Minibinder design against a Burkholderiales peroxiredoxin

The target was a thioredoxin-dependent peroxiredoxin from Burkholderiales.

Target sequence: MSLSSKINTLKVSMADKVPLEALQAMGNAAQALASSGIAQKALKVGARAPTFELPDADGHIVPLNDLLKDGPVVLTFYRGQWCPFCNLTLAALQRELSQIKKTGATLIAVSPQTPAATGATVKATKTEFPVLSDAGNKVARAFGLVFSLSAEMRPIYHQLGADLPTVNGDASYELPLAATYVIGRDRHIAYAFVDSDYSKRMEPSEIVRVLKTL

Starting minibinder: GDDSLENMENLDLFEYAMLLAFLNFDEAKEPAEIFIDDDELLELFEEIYFTDDDEEFEELLEEFAERIEDDVAEELLEAALYYQRRRRRARRR

Predicted structure:
């Protein structure tokens, strides 16, 4: 059975089993996000990346421009440790870290989590690259990645153990779309994956391939 | 009502994993069997579903992830088990 056939069967098998209120909230939120235009606002290949300076878990400031002096930067936006897909993405990038470093590039990850929650994430995921705290999603917003979690979805997130006000240190309920960029030394984006496009997946091997052309 | 499939139209693996996390094991077994046809792997899926100890959960989940060969099925079911675990822990406290 093909993957697309399995996904369709999955939808049918769940349709009458899941809580109706949760399904309606998710459907409404997905529709609102799709119609918001956020995918068009996200920075794409060829755009000039915004500059930024962000703290790591220990409070040490990491300026993008300093990293770019040493080589290209692989920048990944993730939502938080509470998100299993984000953890899988960080693990995939960690497995490719040596290949990324061989090209001269630096890998960094960014989320709205507090420095304390960021430190917990680093320990849990055993990442060996800088993981930075983007308080208030300031950098994510400059990349066009920020959305506000709908009021209907907030209790669902709480039920699933994602206490956003605690892990992010504010009550905004704003989150970034997961995204991975390669930023060249000239501060132009050479690769972009933004997790709002069903037709694409983040491919660490493609990131390495792009890095080799820089 | 009869809108359920319509509400799933724009959902992706992330939302499917969250929806699966709301199912009890008896309800989750049939959806999981779409991706798992190995009886030992299904037994492992059940064991993870009911494991209370955090270290045991992580160990069993790692074994599950190593044995499931379909990358998309791995991502989906692993995420669903994590969300389900977080849901159980959130309710316990």
């Amino acid at each position: 059975m093909s993957l697309s056939s399995k996904i369709n069967t999955l939808k049918v098998s769940m349709a009458d089993k899941v809580p109706l209120e949760a399904l309606q909230a998710m459907g409404n939120a997905a529709q609102a996000l799709a119609s918001s235009g956020i995918a068009q606002k996200a920075l794409k290949v060829g755009a000039r990346a915004p500059t930024f300076e962000l703290p790591d878990a220990d409070g040490h400031i990491v300026p993008l421009n300093d990293l770019l002096k040493d080589g290209p930067v692989v920048l990944t936006f993730y939502r938080g440790q509470w998100c299993p897909f984000c953890n899988l993405t960080l693990a995939a990038l960690q497995r490719e870290l040596s290949q990324i470093k061989k090209t001269g590039a630096t890998l960094i990850a960014v989320s709205p989590q507090t420095p304390a929650a960021t430190g917990a994430t680093v320990k849990a995921t055993k990442t060996e690259f800088p993981v930075l705290s983007d308080a208030g999603n300031k950098v994510a917003r400059a990349f066009g990645l920020v959305f506000s979690l709908s009021a209907e979805m907030r209790p669902i997130y709480h039920q699933l153990g994602a206490d956003l006000p605690t892990v992010n240190g504010d009550a905004s309920y704003e989150l970034p779309l997961a995204a991975t960029y390669v930023i060249g030394r000239d501060r132009h984006i050479a690769y972009a994956f933004v997790d709002s496009d069903y037709s694409k997946r983040m491919e660490p091997s493609e990131i390495v391939r792009v890095l080799k052309t820089l | 009502g009869d809108d359920s499939l319509e509400n799933m139209e724009n959902l992706d693996l992330f939302e499917y994993a969250m929806l699966l996390a709301f199912l009890n094991f008896d309800e989750a077994k049939e959806p999981a069997e779409i991706f798992i046809d190995d009886d030992e792997l299904l037994e492992l899926f059940e064991e993870i579903y009911f494991t209370d100890d955090d270290e045991e959960f992580e160990e069993l989940l790692e074994e599950f992830a190593e044995r499931i060969e379909d990358d998309v099925a791995e991502e989906l079911l692993e995420a669903a088990l994590y969300y389900q675990r977080r849901r159980r822990r959130a309710r316990r406290r």

All structures were modelled, and the effects on binding were predicted by scoring those models rather than measured.

Trial 1. S4A+R86Y scored above the starting design. In the binder's first helix, A4 still touched target A15 but gave up the serine's hydrogen bond to its backbone. In helix 6, Y86 kept the arginine's contact with target W82 and also reached L160. An aromatic ring plausibly suits this nonpolar patch, although neither mutation was tested alone. The pair was kept, and this variant became the template, the running best on which further mutations were made.

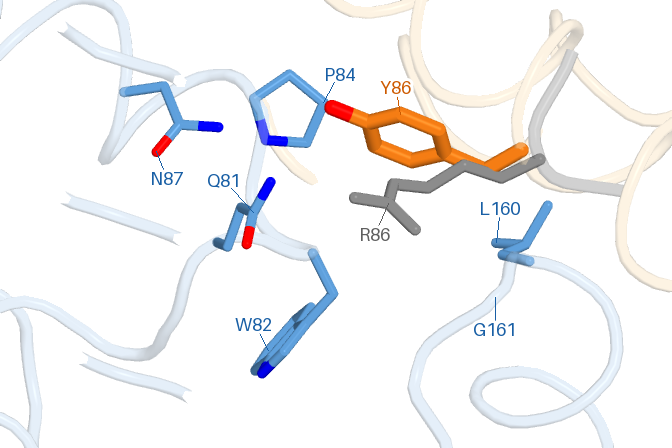
R86Y near target W82, P84 and L160, with the old side chain gray, the new one orange and target residues blue. Each close-up shows one of several predicted models, with close polar atoms joined by dashes; the description keeps to bonds found in a majority of the models.

Trial 2. M8L+D12P was predicted to be strongly deleterious. M8, in helix 1, had lain against target K11, M14 and L23, whereas L8 found no lasting partner. The loop residue D12 had sat near the like charge of target D195, and P12 only grazed D197. The binder shifted, gaining contacts through helix 6 while its L5 lost target K11 and its Y16 lost I7 and L10. That rearrangement apparently outweighed any relief of charge repulsion.

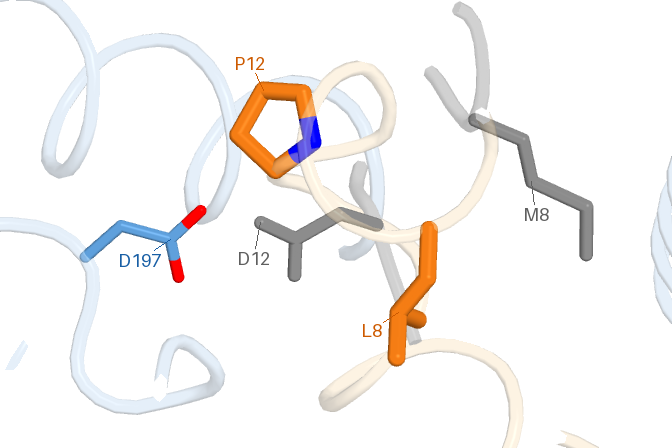
M8L+D12P with target D197, the old binder superimposed on the new pose.

Trial 3. M8L+F14E+Y83F scored below the template. This time L8 held target K11 and L23, exchanging M14 for A15. In helix 2, E14 formed a salt bridge with target R79 and stayed against F85, both of which the phenylalanine had touched. F83, in helix 6, retained target P84 and L160. Elsewhere, binder E15 lost target M26 and binder A17 lost F85. The new salt bridge was not enough to carry the set, and no single mutation could be blamed.

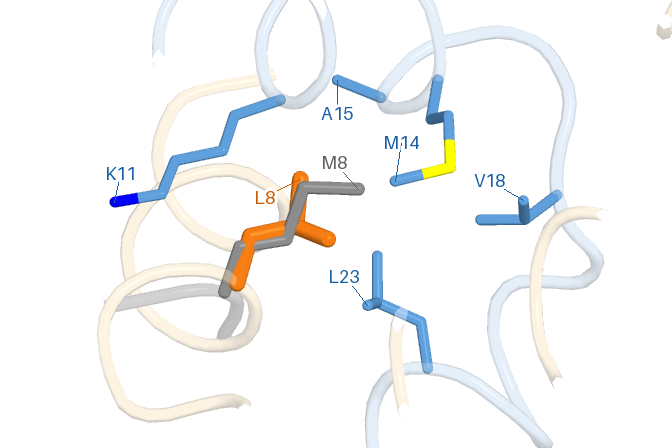
M8L among target K11, M14, A15, V18 and L23.

Trial 4. F50G+E58F+V72E scored far below the template, and the complex could not be modelled with confidence. Of the three, only V72 in helix 6 had made a steady target contact, with L3, and glutamate is a poor partner for leucine. F50 and E58 lay in helices 4 and 5, so damage to the binder's own fold, especially from glycine in a helix, was another possible cause.

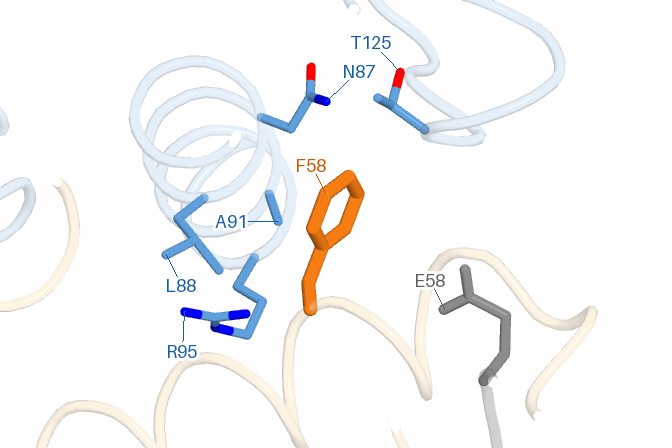
E58F with target N87, L88, A91 and R95, the variant overlaid on the template's pose.

Trial 5. D12P alone was predicted to be strongly deleterious. The proline moved against target A30 and the pose shifted again, separating binder A4 from target A15, L5 from K11 and Y16 from I7. Proline restricts the backbone, and in the loop between helices 1 and 2 it may have misaligned both. It could therefore account for the result of trial 2 without any help from M8L.

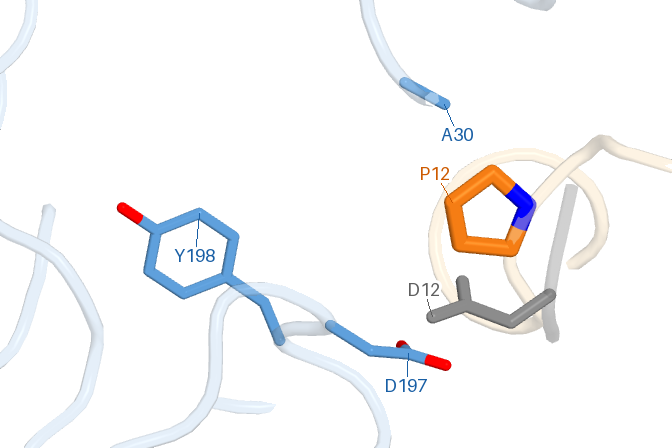
D12P near target A30, D197 and Y198.

Trial 6. N10L+F22H fell far below the template in score and gave no reliable pose. N10, in helix 1, had hydrogen-bonded to target Q31, which a leucine side chain cannot do. F22, in helix 2, had rested on target P19, I156 and L160, a nonpolar group that probably suits the more polar histidine less well. Either change could have been responsible.

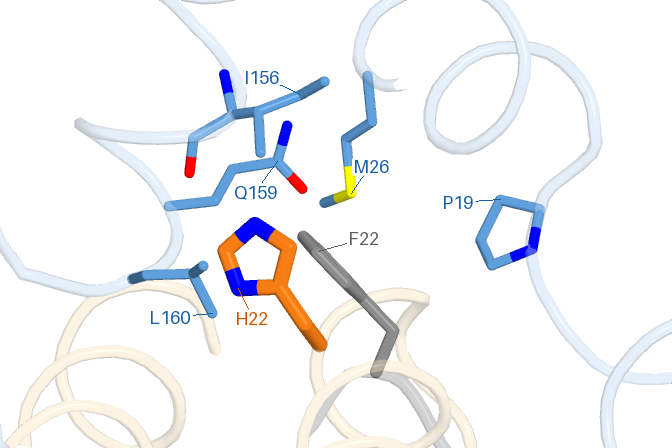
F22H beside target P19, I156, Q159 and L160, the variant overlaid on the template's pose.

Trial 7. For L76G+R87A, both in helix 6, the prediction was strongly deleterious, with the binder's placement left uncertain. L76 had only brushed target L10, and R87 had lain along target L160. These few contacts did little to explain so large a drop. Glycine may have weakened the helix or its packing within the binder, while alanine removed most of the arginine's reach.

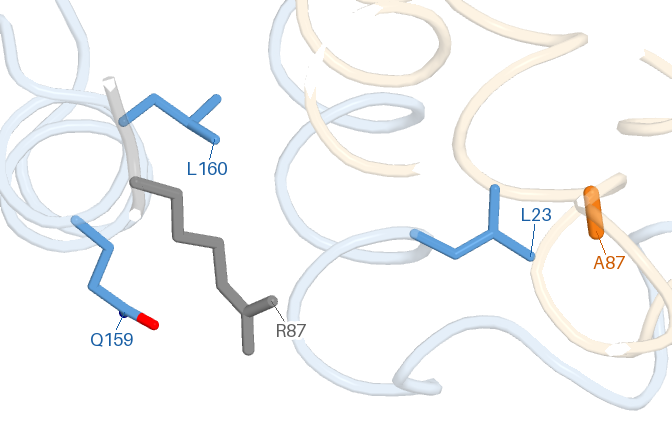
R87A near target L23, Q159 and L160, the variant overlaid on the template's pose.

Trial 8. G1R+L19T scored far below the template and produced no trustworthy complex. The terminal G1 had made a backbone hydrogen bond to target D16. L19, in helix 2, had nestled against target V18, L23 and M26. Threonine is shorter, more polar and less favorable in a helix, which made L19T the likelier cause, though it was not isolated.

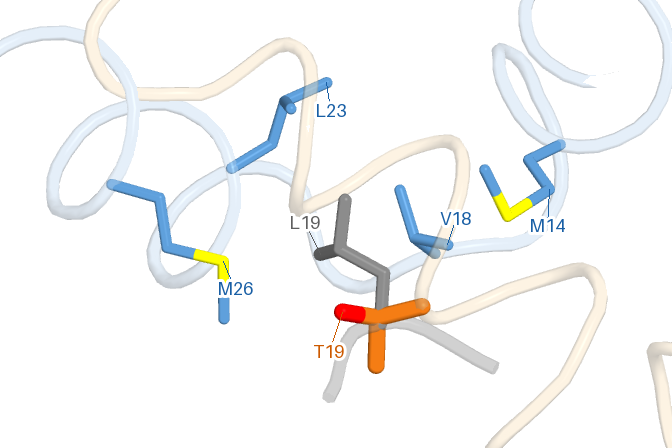
L19T among target M14, V18, L23 and M26, the variant overlaid on the template's pose.

Trial 9. Y83F was predicted to be beneficial and was carried forward. The ring in helix 6 met target P84 and L160 both before and after, so the contacts themselves did not explain the gain. Both partners are nonpolar, and removing the hydroxyl may have avoided the cost of burying a polar group. The result also suggested that Y83F had not caused the drop in trial 3.

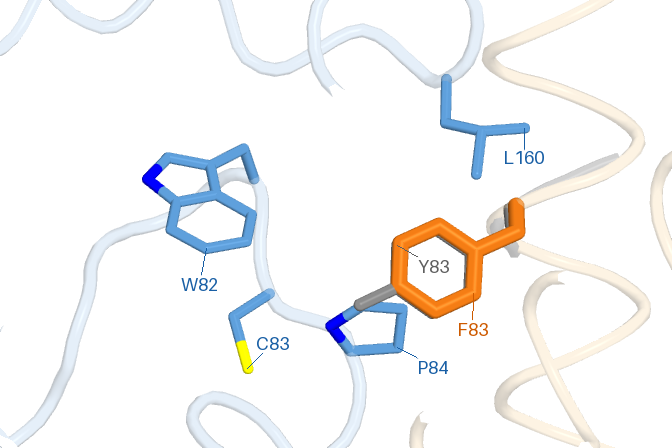
Y83F next to target W82, C83, P84 and L160.

Trial 10. N7L+E9N+F14E scored above the template and replaced it. In helix 1, L7 touched target L23 and Q24 as the asparagine had, but with a nonpolar side chain, and N9 hydrogen-bonded to target K11, which E9 had scarcely reached. F14 had contacted target R79, W82, C83, F85, Y157 and Y198, whereas E14 kept F85 and formed a salt bridge with R79. Binder N10 also lost its bond to target Q31, L13 lost Y198 and Y16 lost I7. Better-matched chemistry may have offset the lost contacts, but the credit could not be divided. With F14E and Y83F now both in the template, M8L became the main suspect for trial 3.

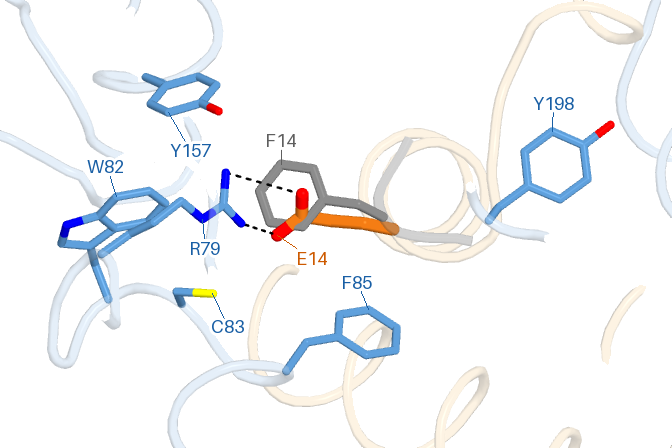
F14E with target R79, W82, C83, F85, Y157 and Y198.

Trial 11. D12P, made on the updated template, scored below it. D12 had been resting on target Y198, and P12 met A30 and D197 instead. Binder L7, L19 and E27 gained contacts, but Y16 lost target M14, F22 lost P19 and binder L23 lost V18. The penalty was milder than before, yet still consistent with proline disturbing how the neighboring helices sit.

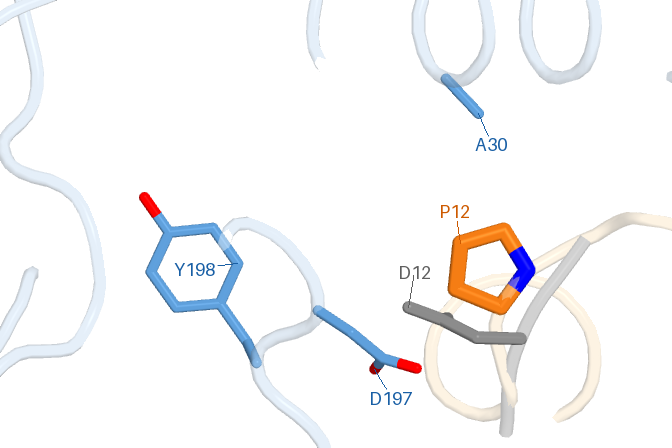
D12P alongside target A30, D197 and Y198.

Trial 12. E14Q+Y16E+E30N was predicted to be strongly deleterious, and no dependable pose emerged. Two salt bridges were removed, from E14 to target R79 and from E30, in helix 3, to target K17. Y16E also put a charge in helix 2 where the ring had covered target L10, K11 and M14, a largely nonpolar surface. Each change was a plausible cost, and their shares were unknown.

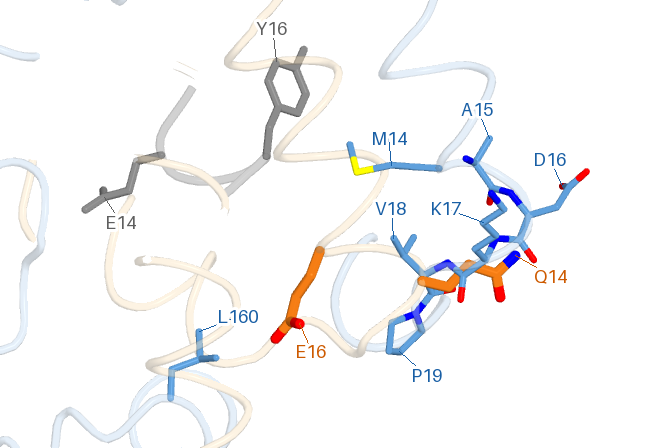
E14Q+Y16E with target M14, K17, V18 and L160, the variant overlaid on the template's pose.

Trial 13. With L13D+A90R the score dropped far below the template's, and the modelled arrangement was unreliable. L13, at the start of helix 2, had leaned on target F85, whose ring offers little to an aspartate. A90, in helix 6, had lightly touched target H158, Q159 and G161, where arginine may have been too bulky. The two effects could not be separated.

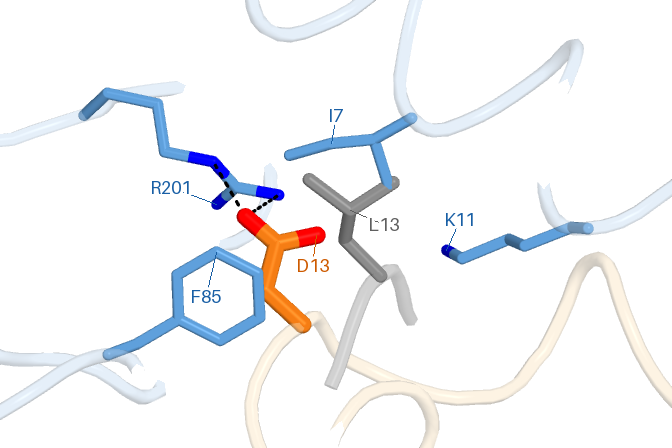
L13D near target I7, K11, F85 and R201.

Trial 14. L23M was predicted to be deleterious. In the loop after helix 2, the leucine had touched target K17 and V18, while the methionine kept K17 and traded V18 for M14. Since both side chains are hydrophobic, shape probably mattered, with the branched leucine fitting V18 better than the flexible methionine.

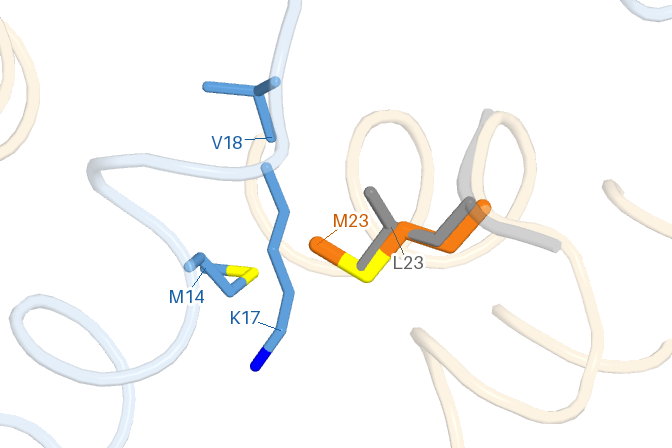
L23M beside target M14, K17 and V18.

Trial 15. R93Q was predicted to be neutral, and the template was retained. Neither side chain at the binder's C-terminus made a persistent contact with the target, so this charge seemed to matter little to the interface.

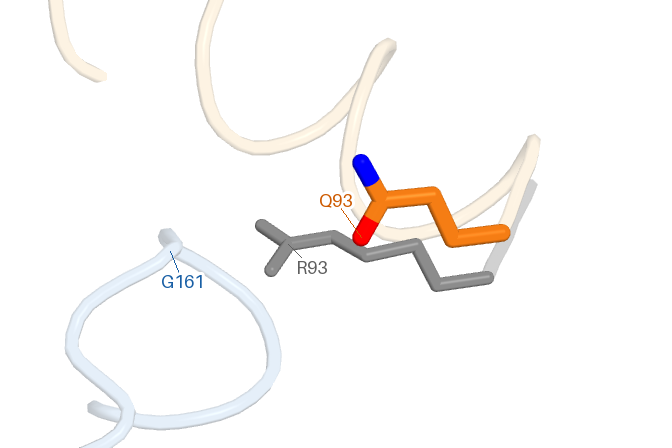
R93Q with target G161.

Trial 16. E14S scored below the template. Serine still touched target F85 but could not form the salt bridge with R79. Binder A17 gained a contact with F85, while binder M18 lost target Y157. This single mutation suggested that glutamate's charge and reach were useful here, although it did not show that glutamate surpassed the original phenylalanine.

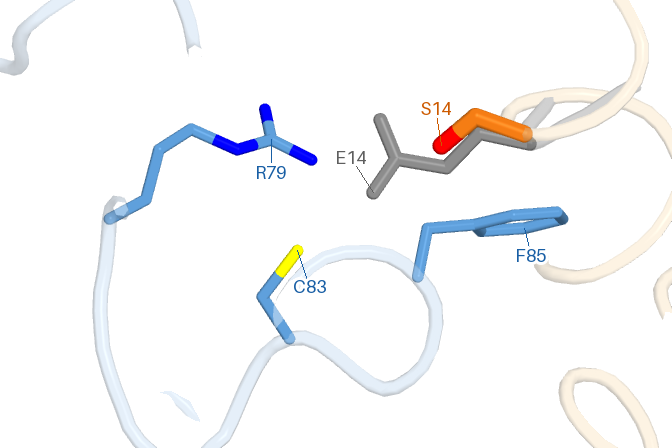
E14S near target R79, C83 and F85.

The best design was the template from trial 10, carrying S4A, N7L, E9N, F14E, Y83F and R86Y. It scored far above the starting design, and its interface was modelled with confidence.

Final minibinder: GDDALELMNNLDLEEYAMLLAFLNFDEAKEPAEIFIDDDELLELFEEIYFTDDDEEFEELLEEFAERIEDDVAEELLEAALYFQRYRRRARRR

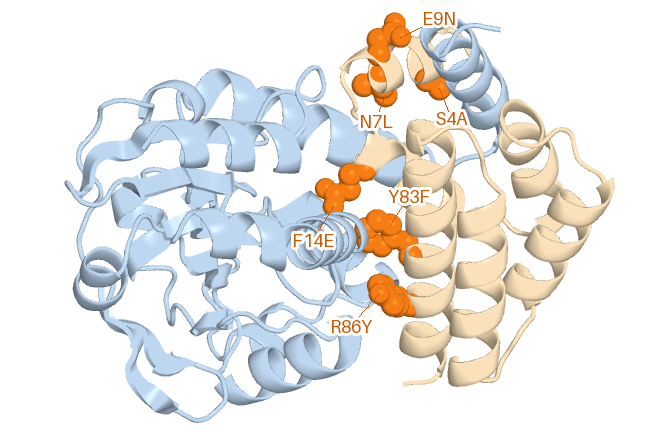
The final complex, with the target pale blue, the binder pale orange and side chains that differ from the start shown as orange spheres.

The predictions favored a broad hydrophobic face on the binder. M8, Y16, L19 and L23 covered the target's helical stretch from L10 to M26, F22 met target P19, I156 and L160, and L13 met target F85. In helix 6, aromatic F83 and Y86 suited the patch formed by target W82, P84 and L160. Acidic side chains at binder positions 14, 30 and 75 paired with target R79, K17 and R201, respectively.

Single mutations gave the clearest preferences: phenylalanine over tyrosine at binder position 83, leucine over methionine at 23, glutamate over serine at 14, and no proline at 12. On the weaker evidence of combined mutations, the predictions also favored keeping M8, avoiding polar or charged replacements at 13, 16, 19, 22 and 72, and keeping glycine out of the helices at 50 and 76.